Designing a Minibinder Against ATPase P

Here is the chemical problem. The site we are looking at, on ATPase P from Bacillota, is a helix in which aromatic rings sit among charged side chains, next to a loop with exposed backbone. A binder has to cover the greasy parts while giving a partner to the polar groups it takes away from water. Every structure here is computed, and every effect comes from comparing predicted interfaces, so nothing is measured.

The target sequence: MIFVEIPGRDNLNIKNIVFDYNGTVAEDGIMSLDTKENLKKISEKLKVYIITADTYGNVKKQCEGLPVSIETFPKGNATFYKKSFVEKLGPGETMVIGNGMNDIEMFKVATLSIAVIGEEGCAGKLIVQSDIVVSSIEKVFFMIENTNRIVATLRD

The starting design, a minibinder of 68 residues: SLEEDARIIQRLHDRLFDLFRRLKELERQGGENTRAYREIQREIREAYAELDKAIAKYKRRKREEAQQ

Folding the sequences together gives this model.
């Protein structure tokens, strides 16, 4: 769990983090060793979920040995699945990380949303919906370890 | 009551995840262009509309009780 007091805004009490896979924690289906190491590190504080399409056994291989939960979504209804998953976890205790349009509904309900502009890019409408925008996944891990960056970004 | 509203929300979540599971099964079988797939998609939209209403009702009642 991480707790963040933000002047001018409700405090954050985060138990869960949900990452979209491609374009967010992975590029071309592959996670870097640094990303894998950081996922292990934050799992000491947060319950870590990676959400992906149902057809990729590759994600299971990439996540082998990591203390993460893999959630698969149907390709024909990714957007509502992601929202429903966050609602099931407790949206007021869940932060979400993504880059695509099918993340937009889960961004609307999660207590903290971070859009990542990586190699694949990021949907413009998702950026407008997000609380924070970062230029790499590494910035997300940094913020979790140094929550004063979250305060500095969101305070009034 | 807030307990009744919460039970309704839980039942709607359970239904949604069953529908998502069935949608995934059809995708594995190549059944995306079938009547069954379209029907499951319709049921998902309907269940979501009901869920949105149930959540809104729960939030209104929670605010009203907090003001007493």
């Amino acid at each position: 769990m991480i707790f963040v007091e933000i002047p001018g805004r409700d405090n954050l009490n985060i138990k869960n983090i949900v990452f979209d896979y491609n374009g967010t924690v992975a590029e071309d289906g592959i996670m870097s060793l640094d990303t894998k190491e950081n996922l292990k590190k934050i799992s000491e504080k947060l319950k870590v979920y990676i959400i992906t399409a149902d057809t990729y056994g590759n994600v299971k291989k990439q996540c082998e040995g990591l203390p993460v939960s893999i959630e698969t979504f149907p390709k024909g209804n990714a957007t509502f699945y992601k929202k429903s998953f966050v609602e099931k976890l407790g949206p007021g205790e869940t932060m979400v990380i993504g880059n695509g349009m099918n993340d937009i509904e889960m961004f609307k309900v999660a207590t903290l949303s971070i859009a990542v502009i990586g190699e694949e890019g990021c949907a413009g409408k998702l950026i407008v919906q997000s609380d924070i925008v970062v230029s790499s996944i590494e910035k997300v891990f940094f913020m979790i370890e140094n929550t004063n960056r979250i305060v500095a970004t969101l305070r009034d | 009551s807030l307990e009744e509203d919460a039970r309704i929300i839980q039942r709607l979540h359970d239904r949604l995840f069953d529908l998502f599971r069935r949608l995934k099964e059809l995708e594995r079988q190549g059944g995306e262009n079938t009547r069954a797939y379209r029907e499951i998609q319709r049921e998902i939209r309907e269940a979501y509309a009901e869920l949105d209403k149930a959540i809104a009702k729960y939030k209104r009642r929670k605010r009203e009780e907090a003001q007493q």

The binder meets the site with two helices. From the first, His13, Phe17 and Phe20 lie along the target helix, while Leu23, Lys24 and Glu27 reach the target loop around Pro74. From the second, Gln41 hydrogen-bonds to that loop, and Tyr48 and Asp52 meet the target helix. Each variant is made from the best design so far, which I call the working design, and is compared with it. Mutations always refer to the binder.

We begin with mutant E27F, and predicted target binding is greatly diminished. The binder's Glu27 rests against the target's Pro74 and Lys75 and hydrogen-bonds to the backbone of Lys75 and Gly76. With phenylalanine there, the complex cannot be modelled with confidence. A carboxylate can accept hydrogen bonds from backbone amides and a phenyl ring is no substitute, which is the likely trouble. We keep the starting design.

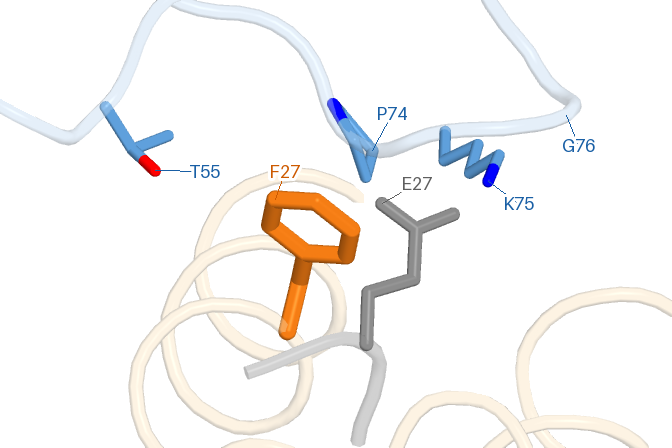
E27F beside the target's Pro74, Lys75 and Gly76, with the old side chain in gray, the new one in orange and target residues in blue. Dashes in these pictures mark polar contacts in a single prediction; the text follows the consensus of the predictions, so the two can differ.

Now take L16M with D52A, whose predicted consequence for complex formation is a loss. Binder position 16 only grazes the target's Ser84 with either residue. Alanine at 52 gives up the salt bridge to the target's Lys83, and the binder's Tyr48 trades its hydrogen bonds to Ser84 for one to Lys83. Removing the acid is a plausible cause, though the mutations come together. Both are dropped.

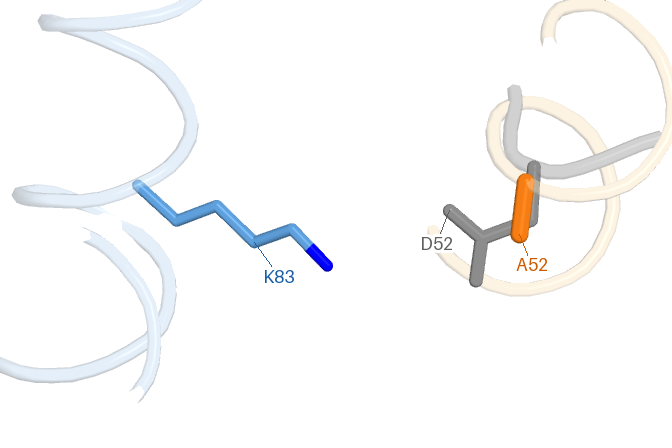
D52A and the target's Lys83.

Next is the F20H and L23F variant, whose modelled binding is far weaker than that of the working design. The binder's Phe20 nestles among the target's Pro74, Asn77, Phe80, Tyr81 and Ser84, and Leu23 leans on Pro74. The variant has no reliable placement on the target. Histidine brings polar nitrogens into a largely nonpolar pocket, and phenylalanine may crowd the proline, so either could be responsible.

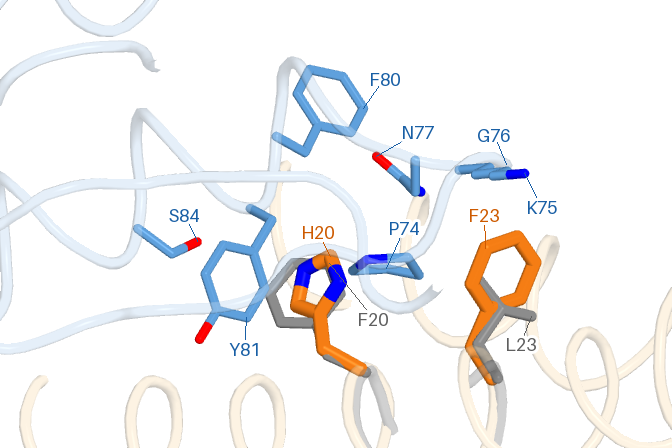
F20H and L23F, laid onto the earlier design's pose, near the target's Pro74, Asn77, Phe80 and Tyr81.

Incorporating F20Y and Y37F is predicted to reduce affinity sharply. One hydroxyl is added at binder position 20, in the pocket, and another is removed at 37, which only brushes the target's Gly76. The binding mode becomes uncertain. Position 20 has far more contact to lose, so I suspect it, but this pair cannot settle the matter.

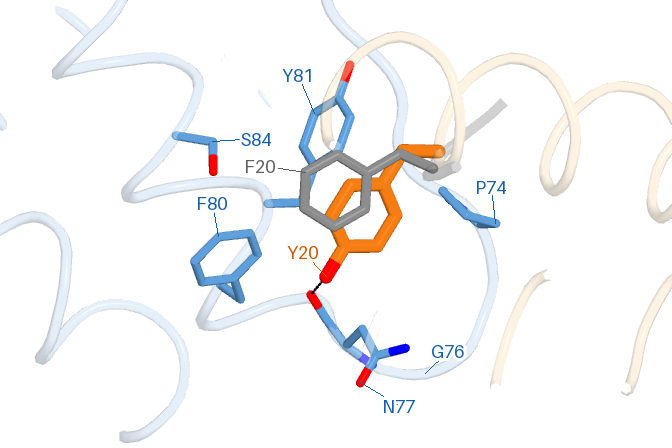
F20Y among the target's Pro74, Asn77, Phe80, Tyr81 and Ser84.

In silico, F20N, Y37Q and Y48L together should greatly lower affinity for the target. Three aromatic rings leave the binder at once, and no trustworthy complex emerges. Asparagine is small and polar for the pocket Phe20 fills, and leucine cannot make the side-chain hydrogen bonds that Tyr48 offers along the target helix. We cannot divide up the blame.

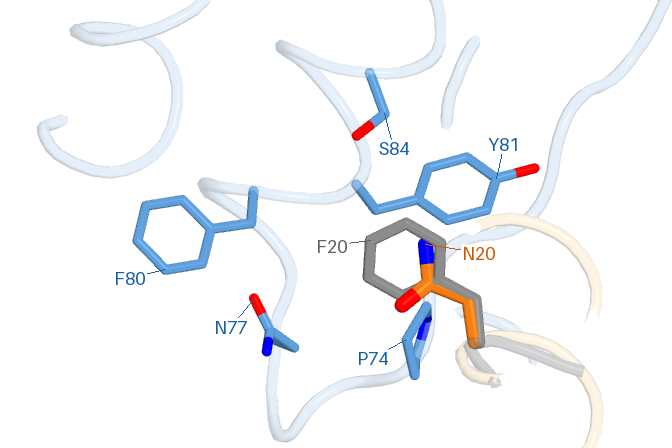
F20N, laid onto the earlier design's pose, with the target's Pro74, Phe80 and Tyr81.

For the mutant carrying L16I and L23R, predicted target binding is much diminished. The binder's Leu16 is marginal to the interface, while Leu23 lies against the target's Pro74, and with both replaced the docking is unresolved. A long, charged arginine may be a poor neighbor for the proline ring, and the branched isoleucine may suit the binder's helix less well than leucine.

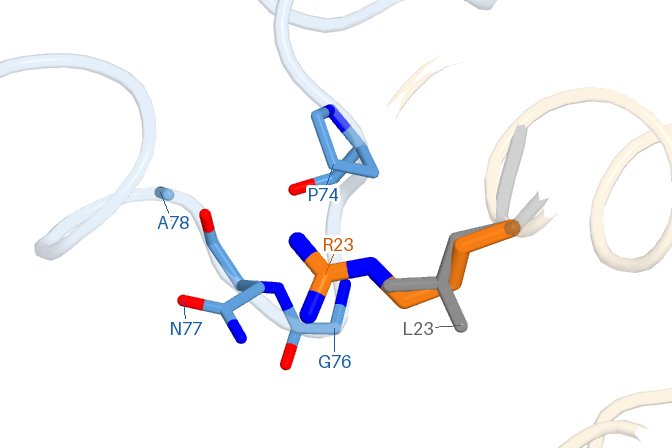
L23R, laid onto the earlier design's pose, beside the target's Pro74, Gly76 and Asn77.

Now F20Y alone, and its computed consequence for complex formation is a large loss. Phe20's contacts again give way to an uncertain complex, so the extra hydroxyl is enough without any change at 37. My inference is that the pocket fits phenylalanine closely and has no room, or no partner, for a polar tip.

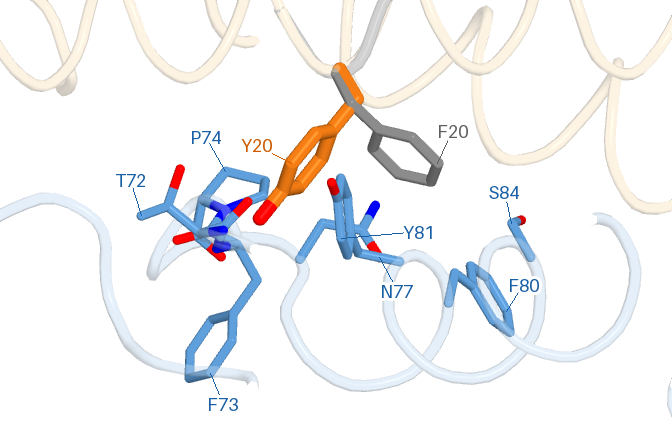
F20Y, laid onto the earlier design's pose, among the target's Pro74, Asn77, Phe80, Tyr81 and Ser84.

We turn to the H13Y and F20M variant, which is predicted to bind far more weakly than the working design. The binder's His13 sits against the target's Glu87, but we have no dependable picture of either replacement. Methionine is nonpolar, yet it is flexible and lacks a flat face, so it may fill the pocket poorly. Tyrosine at 13 could also contribute.

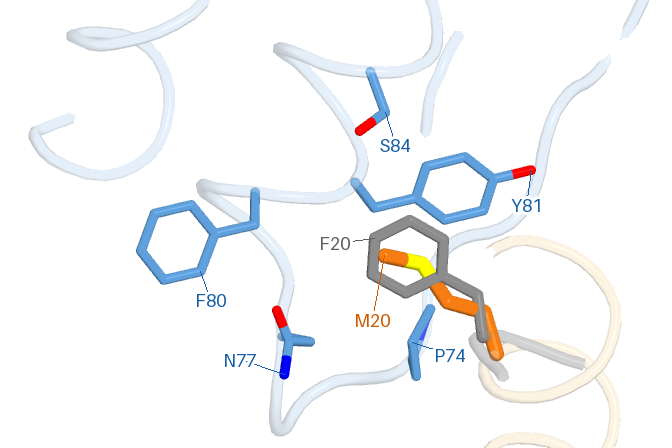
F20M with the target's Pro74, Asn77, Phe80 and Tyr81.

Bringing in F20W and Y48F is expected to cut affinity severely. Tryptophan puts a larger ring system in the pocket, and phenylalanine at 48 lacks the hydroxyl Tyr48 can offer to the target's Ser84 and Glu87. No convincing arrangement of the two proteins is found. Excess bulk at 20 would fit the idea of a close-fitting pocket, although neither mutation is isolated. The starting design remains our working design.

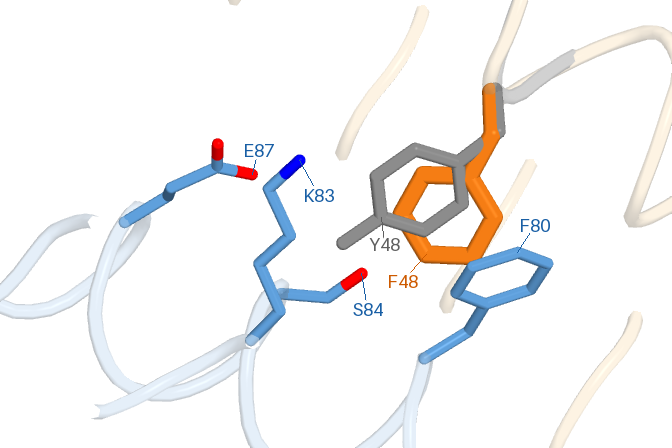
Y48F, laid onto the earlier design's pose, facing the target's Phe80, Lys83, Ser84 and Glu87.

In silico, H13F with D52E should raise affinity for the target. Where His13 touches the target's Glu87, Phe13 reaches Lys88 as well, plausibly covering the nonpolar stems of both. Glu52 loses the salt bridge to Lys83 and sits near the like charge of Glu87, while the binder's Tyr48 settles against Glu87 and lets go of Ser84. The chemistry points to the phenylalanine, but the gain belongs to the pair, and both enter the working design.

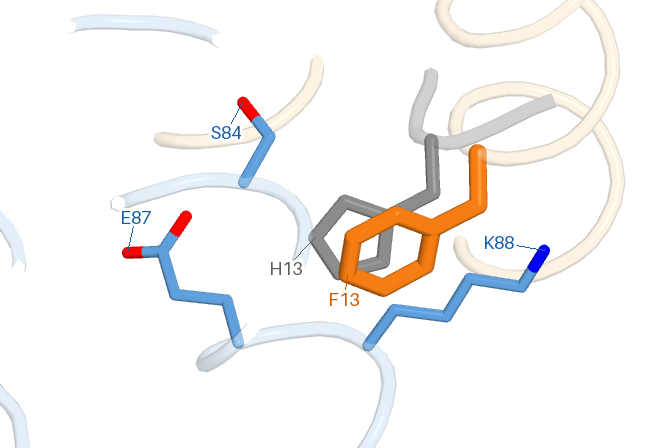
H13F beside the target's Ser84, Glu87 and Lys88.

With mutations F13L and E52T, predicted target binding is diminished. Leu13 still touches the target's Glu87 and Lys88 and adds Ser84. Thr52 removes the repulsion from Glu87 but makes no lasting contact. The binder's Tyr48 loses hold of Glu87, which Ile55 now touches. Perhaps the ring at 13 or the acid at 52 is missed, and the contacts do not tell us which. We keep Phe13 and Glu52.

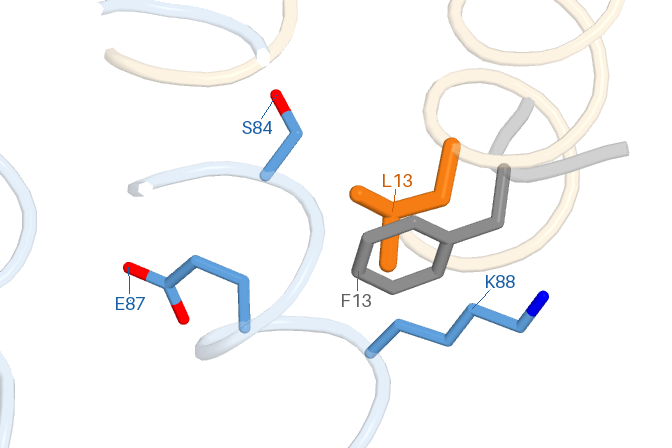
F13L with the target's Ser84, Glu87 and Lys88.

Consider R28D with E50Q, where the predicted consequence for complex formation is a gain. Arg28, on the binder's first helix, hardly reaches the target's Thr55, whereas the shorter Asp28 sits against it. The binder's Lys24 leaves Thr72 and Phe73 to hydrogen-bond with the backbone of the target's Ala53. Position 50 stays clear of the target with either residue. An acid one turn from Lys24 may help orient it, though the pair is not separated. Both mutations are carried forward.

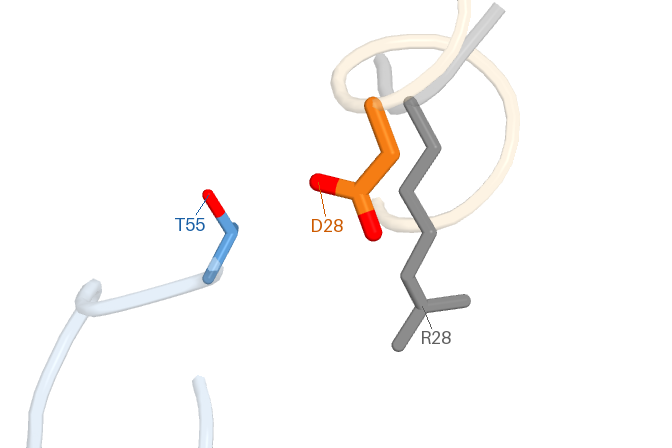
R28D and the target's Thr55.

The E27K and L51V variant is assessed next, and its predicted binding is far weaker than that of the working design. Leu51 is at the fringe, just meeting the target's Glu87, while Glu27 holds the loop backbone. The modelled complex becomes unreliable. Like phenylalanine, lysine cannot take over as a hydrogen-bond acceptor, and it also brings positive charge toward the target's Lys75. That is the likelier explanation, though valine may play a part.

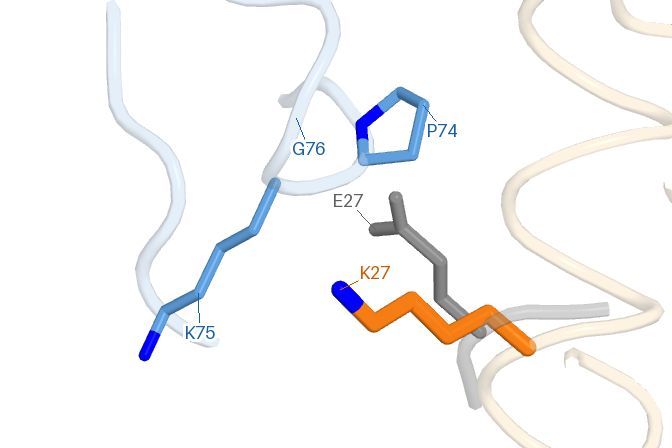
E27K beside the target's Pro74, Lys75 and Gly76.

Incorporating Y48E and E52D is predicted to leave affinity about where it is. Tyr48's hydrogen bonds to the target's Lys83 and Glu87 go, but Glu48 touches Phe80 and hydrogen-bonds to Ser84, Asp52 forms a salt bridge with Lys83, and the binder's Ile55 meets Glu87. Both acids lie near that same glutamate, so attraction and repulsion may roughly cancel. The working design stays as it is.

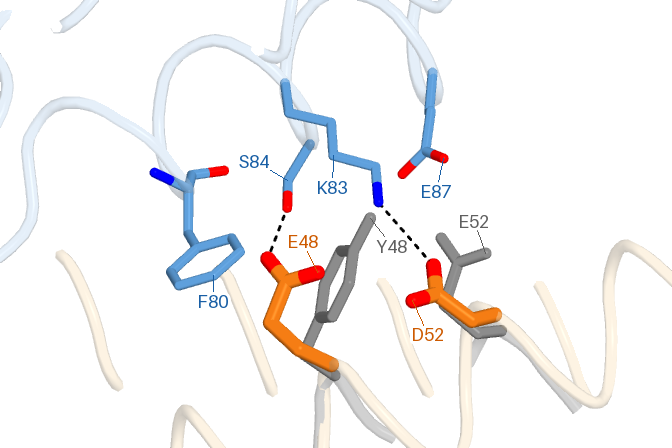
Y48E and E52D facing the target's Phe80, Lys83, Ser84 and Glu87.

In silico, F13H alone should lower affinity for the target by a wide margin. Histidine touches the target's Glu87 and Lys88 just as phenylalanine does, so the local contacts do not explain it. Farther away, the binder's Glu27 loses its hydrogen bond to Gly76, and Gln41 loses its bonds to Gly76 and Asn77, although Tyr48 gains Phe80 and Glu52 pairs with Lys83. The less polar ring may seat the whole binder better. Phe13 stays.

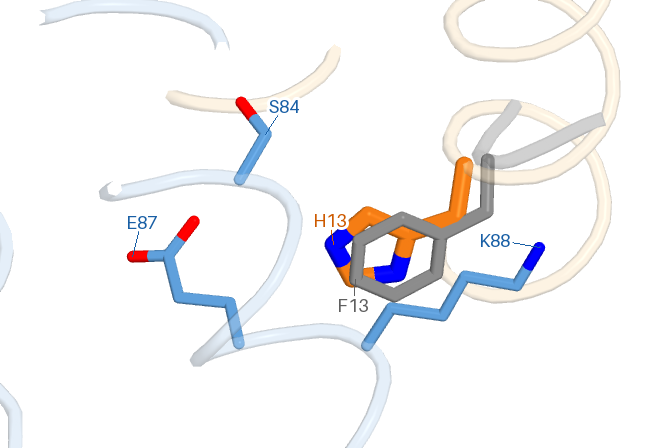
F13H beside the target's Ser84, Glu87 and Lys88.

For mutant L23A, predicted target binding is enhanced. Alanine still touches the target's Pro74, with much less bulk. The binder's Glu52 gains a salt bridge with Lys83, while Gln41 releases the Gly76 backbone and Tyr48 no longer leans on Lys83. A small side chain may let the helix settle more comfortably against the loop, which would also fit the losses in variants with phenylalanine or arginine here. Ala23 joins the working design.

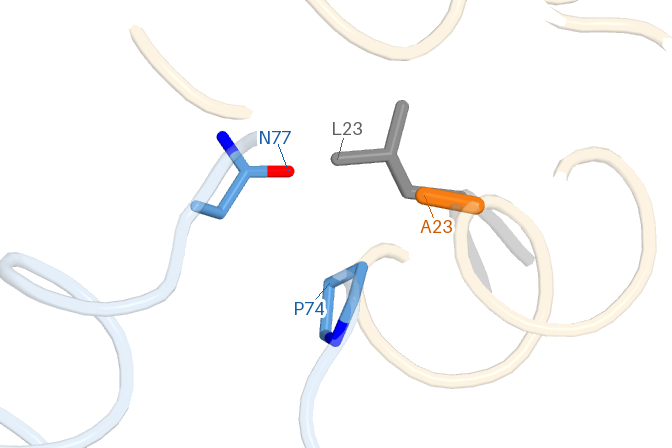
L23A next to the target's Pro74 and Asn77.

Now E43Q, A49N and L51T together, whose computed consequence for complex formation is a gain. All three lie on the binder's second helix, and none has a persistent contact with the target before or after. The contacts offer no explanation, and we cannot credit any one mutation. All three are kept.

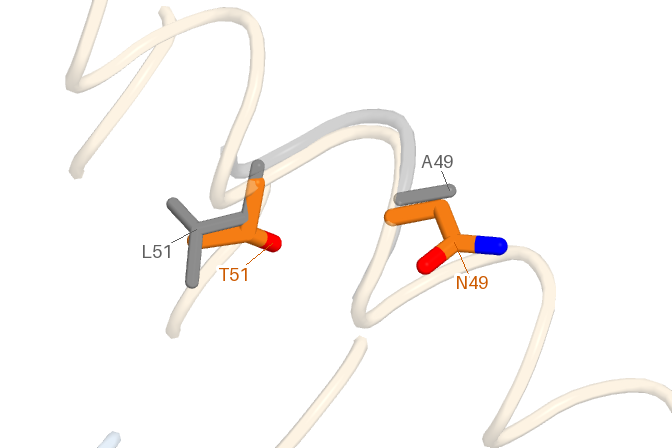
L51T and A49N on the binder, with no target residue close enough to be drawn.

That gives us the best design overall, with a confidently modelled interface and predicted binding far better than at the start. It carries H13F, L23A, R28D, E43Q, A49N, E50Q, L51T and D52E.

The final sequence: SLEEDARIIQRLFDRLFDLFRRAKELEDQGGENTRAYREIQRQIREAYNQTEKAIAKYKRRKREEAQQ

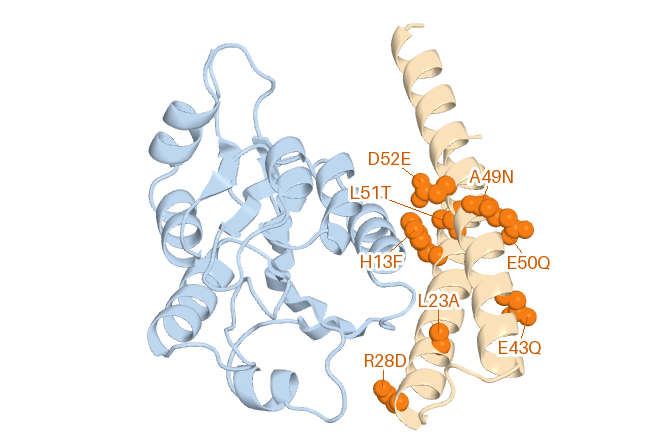
The whole final complex, with the target in pale blue, the binder in pale orange and the side chains that differ from the start as orange spheres.

So what does this target want? The predictions favor a row of phenylalanines on the binder's first helix: Phe13 over the target's Glu87 and Lys88, Phe17 against Tyr81, Ser84, Phe85 and Lys88, and Phe20 among Pro74, Asn77, Phe80 and Tyr81. Phe17 is never varied, so its case rests on contacts alone. At the loop, they favor a small residue at binder position 23 and a glutamate at 27 to engage the backbone of Lys75 and Gly76. Nearby, the binder's Lys24 and Asp28 hydrogen-bond to the target's Thr55, and Gln41 and Ile44 meet Asn77.

The second helix appears to have more latitude. The predictions favor an acid at binder position 52, within reach of the target's Lys83, although that position is never changed alone. At 48, a side chain that can hydrogen-bond seems suitable, either tyrosine or, alongside Asp52, glutamate.

They argue against replacing Phe20, even with tyrosine, and against histidine at 13, bulk at 23, or giving up the carboxylate at 27. In short, the modelled site prefers closely fitting nonpolar rings along its helix and a hydrogen-bond acceptor for the backbone of its loop.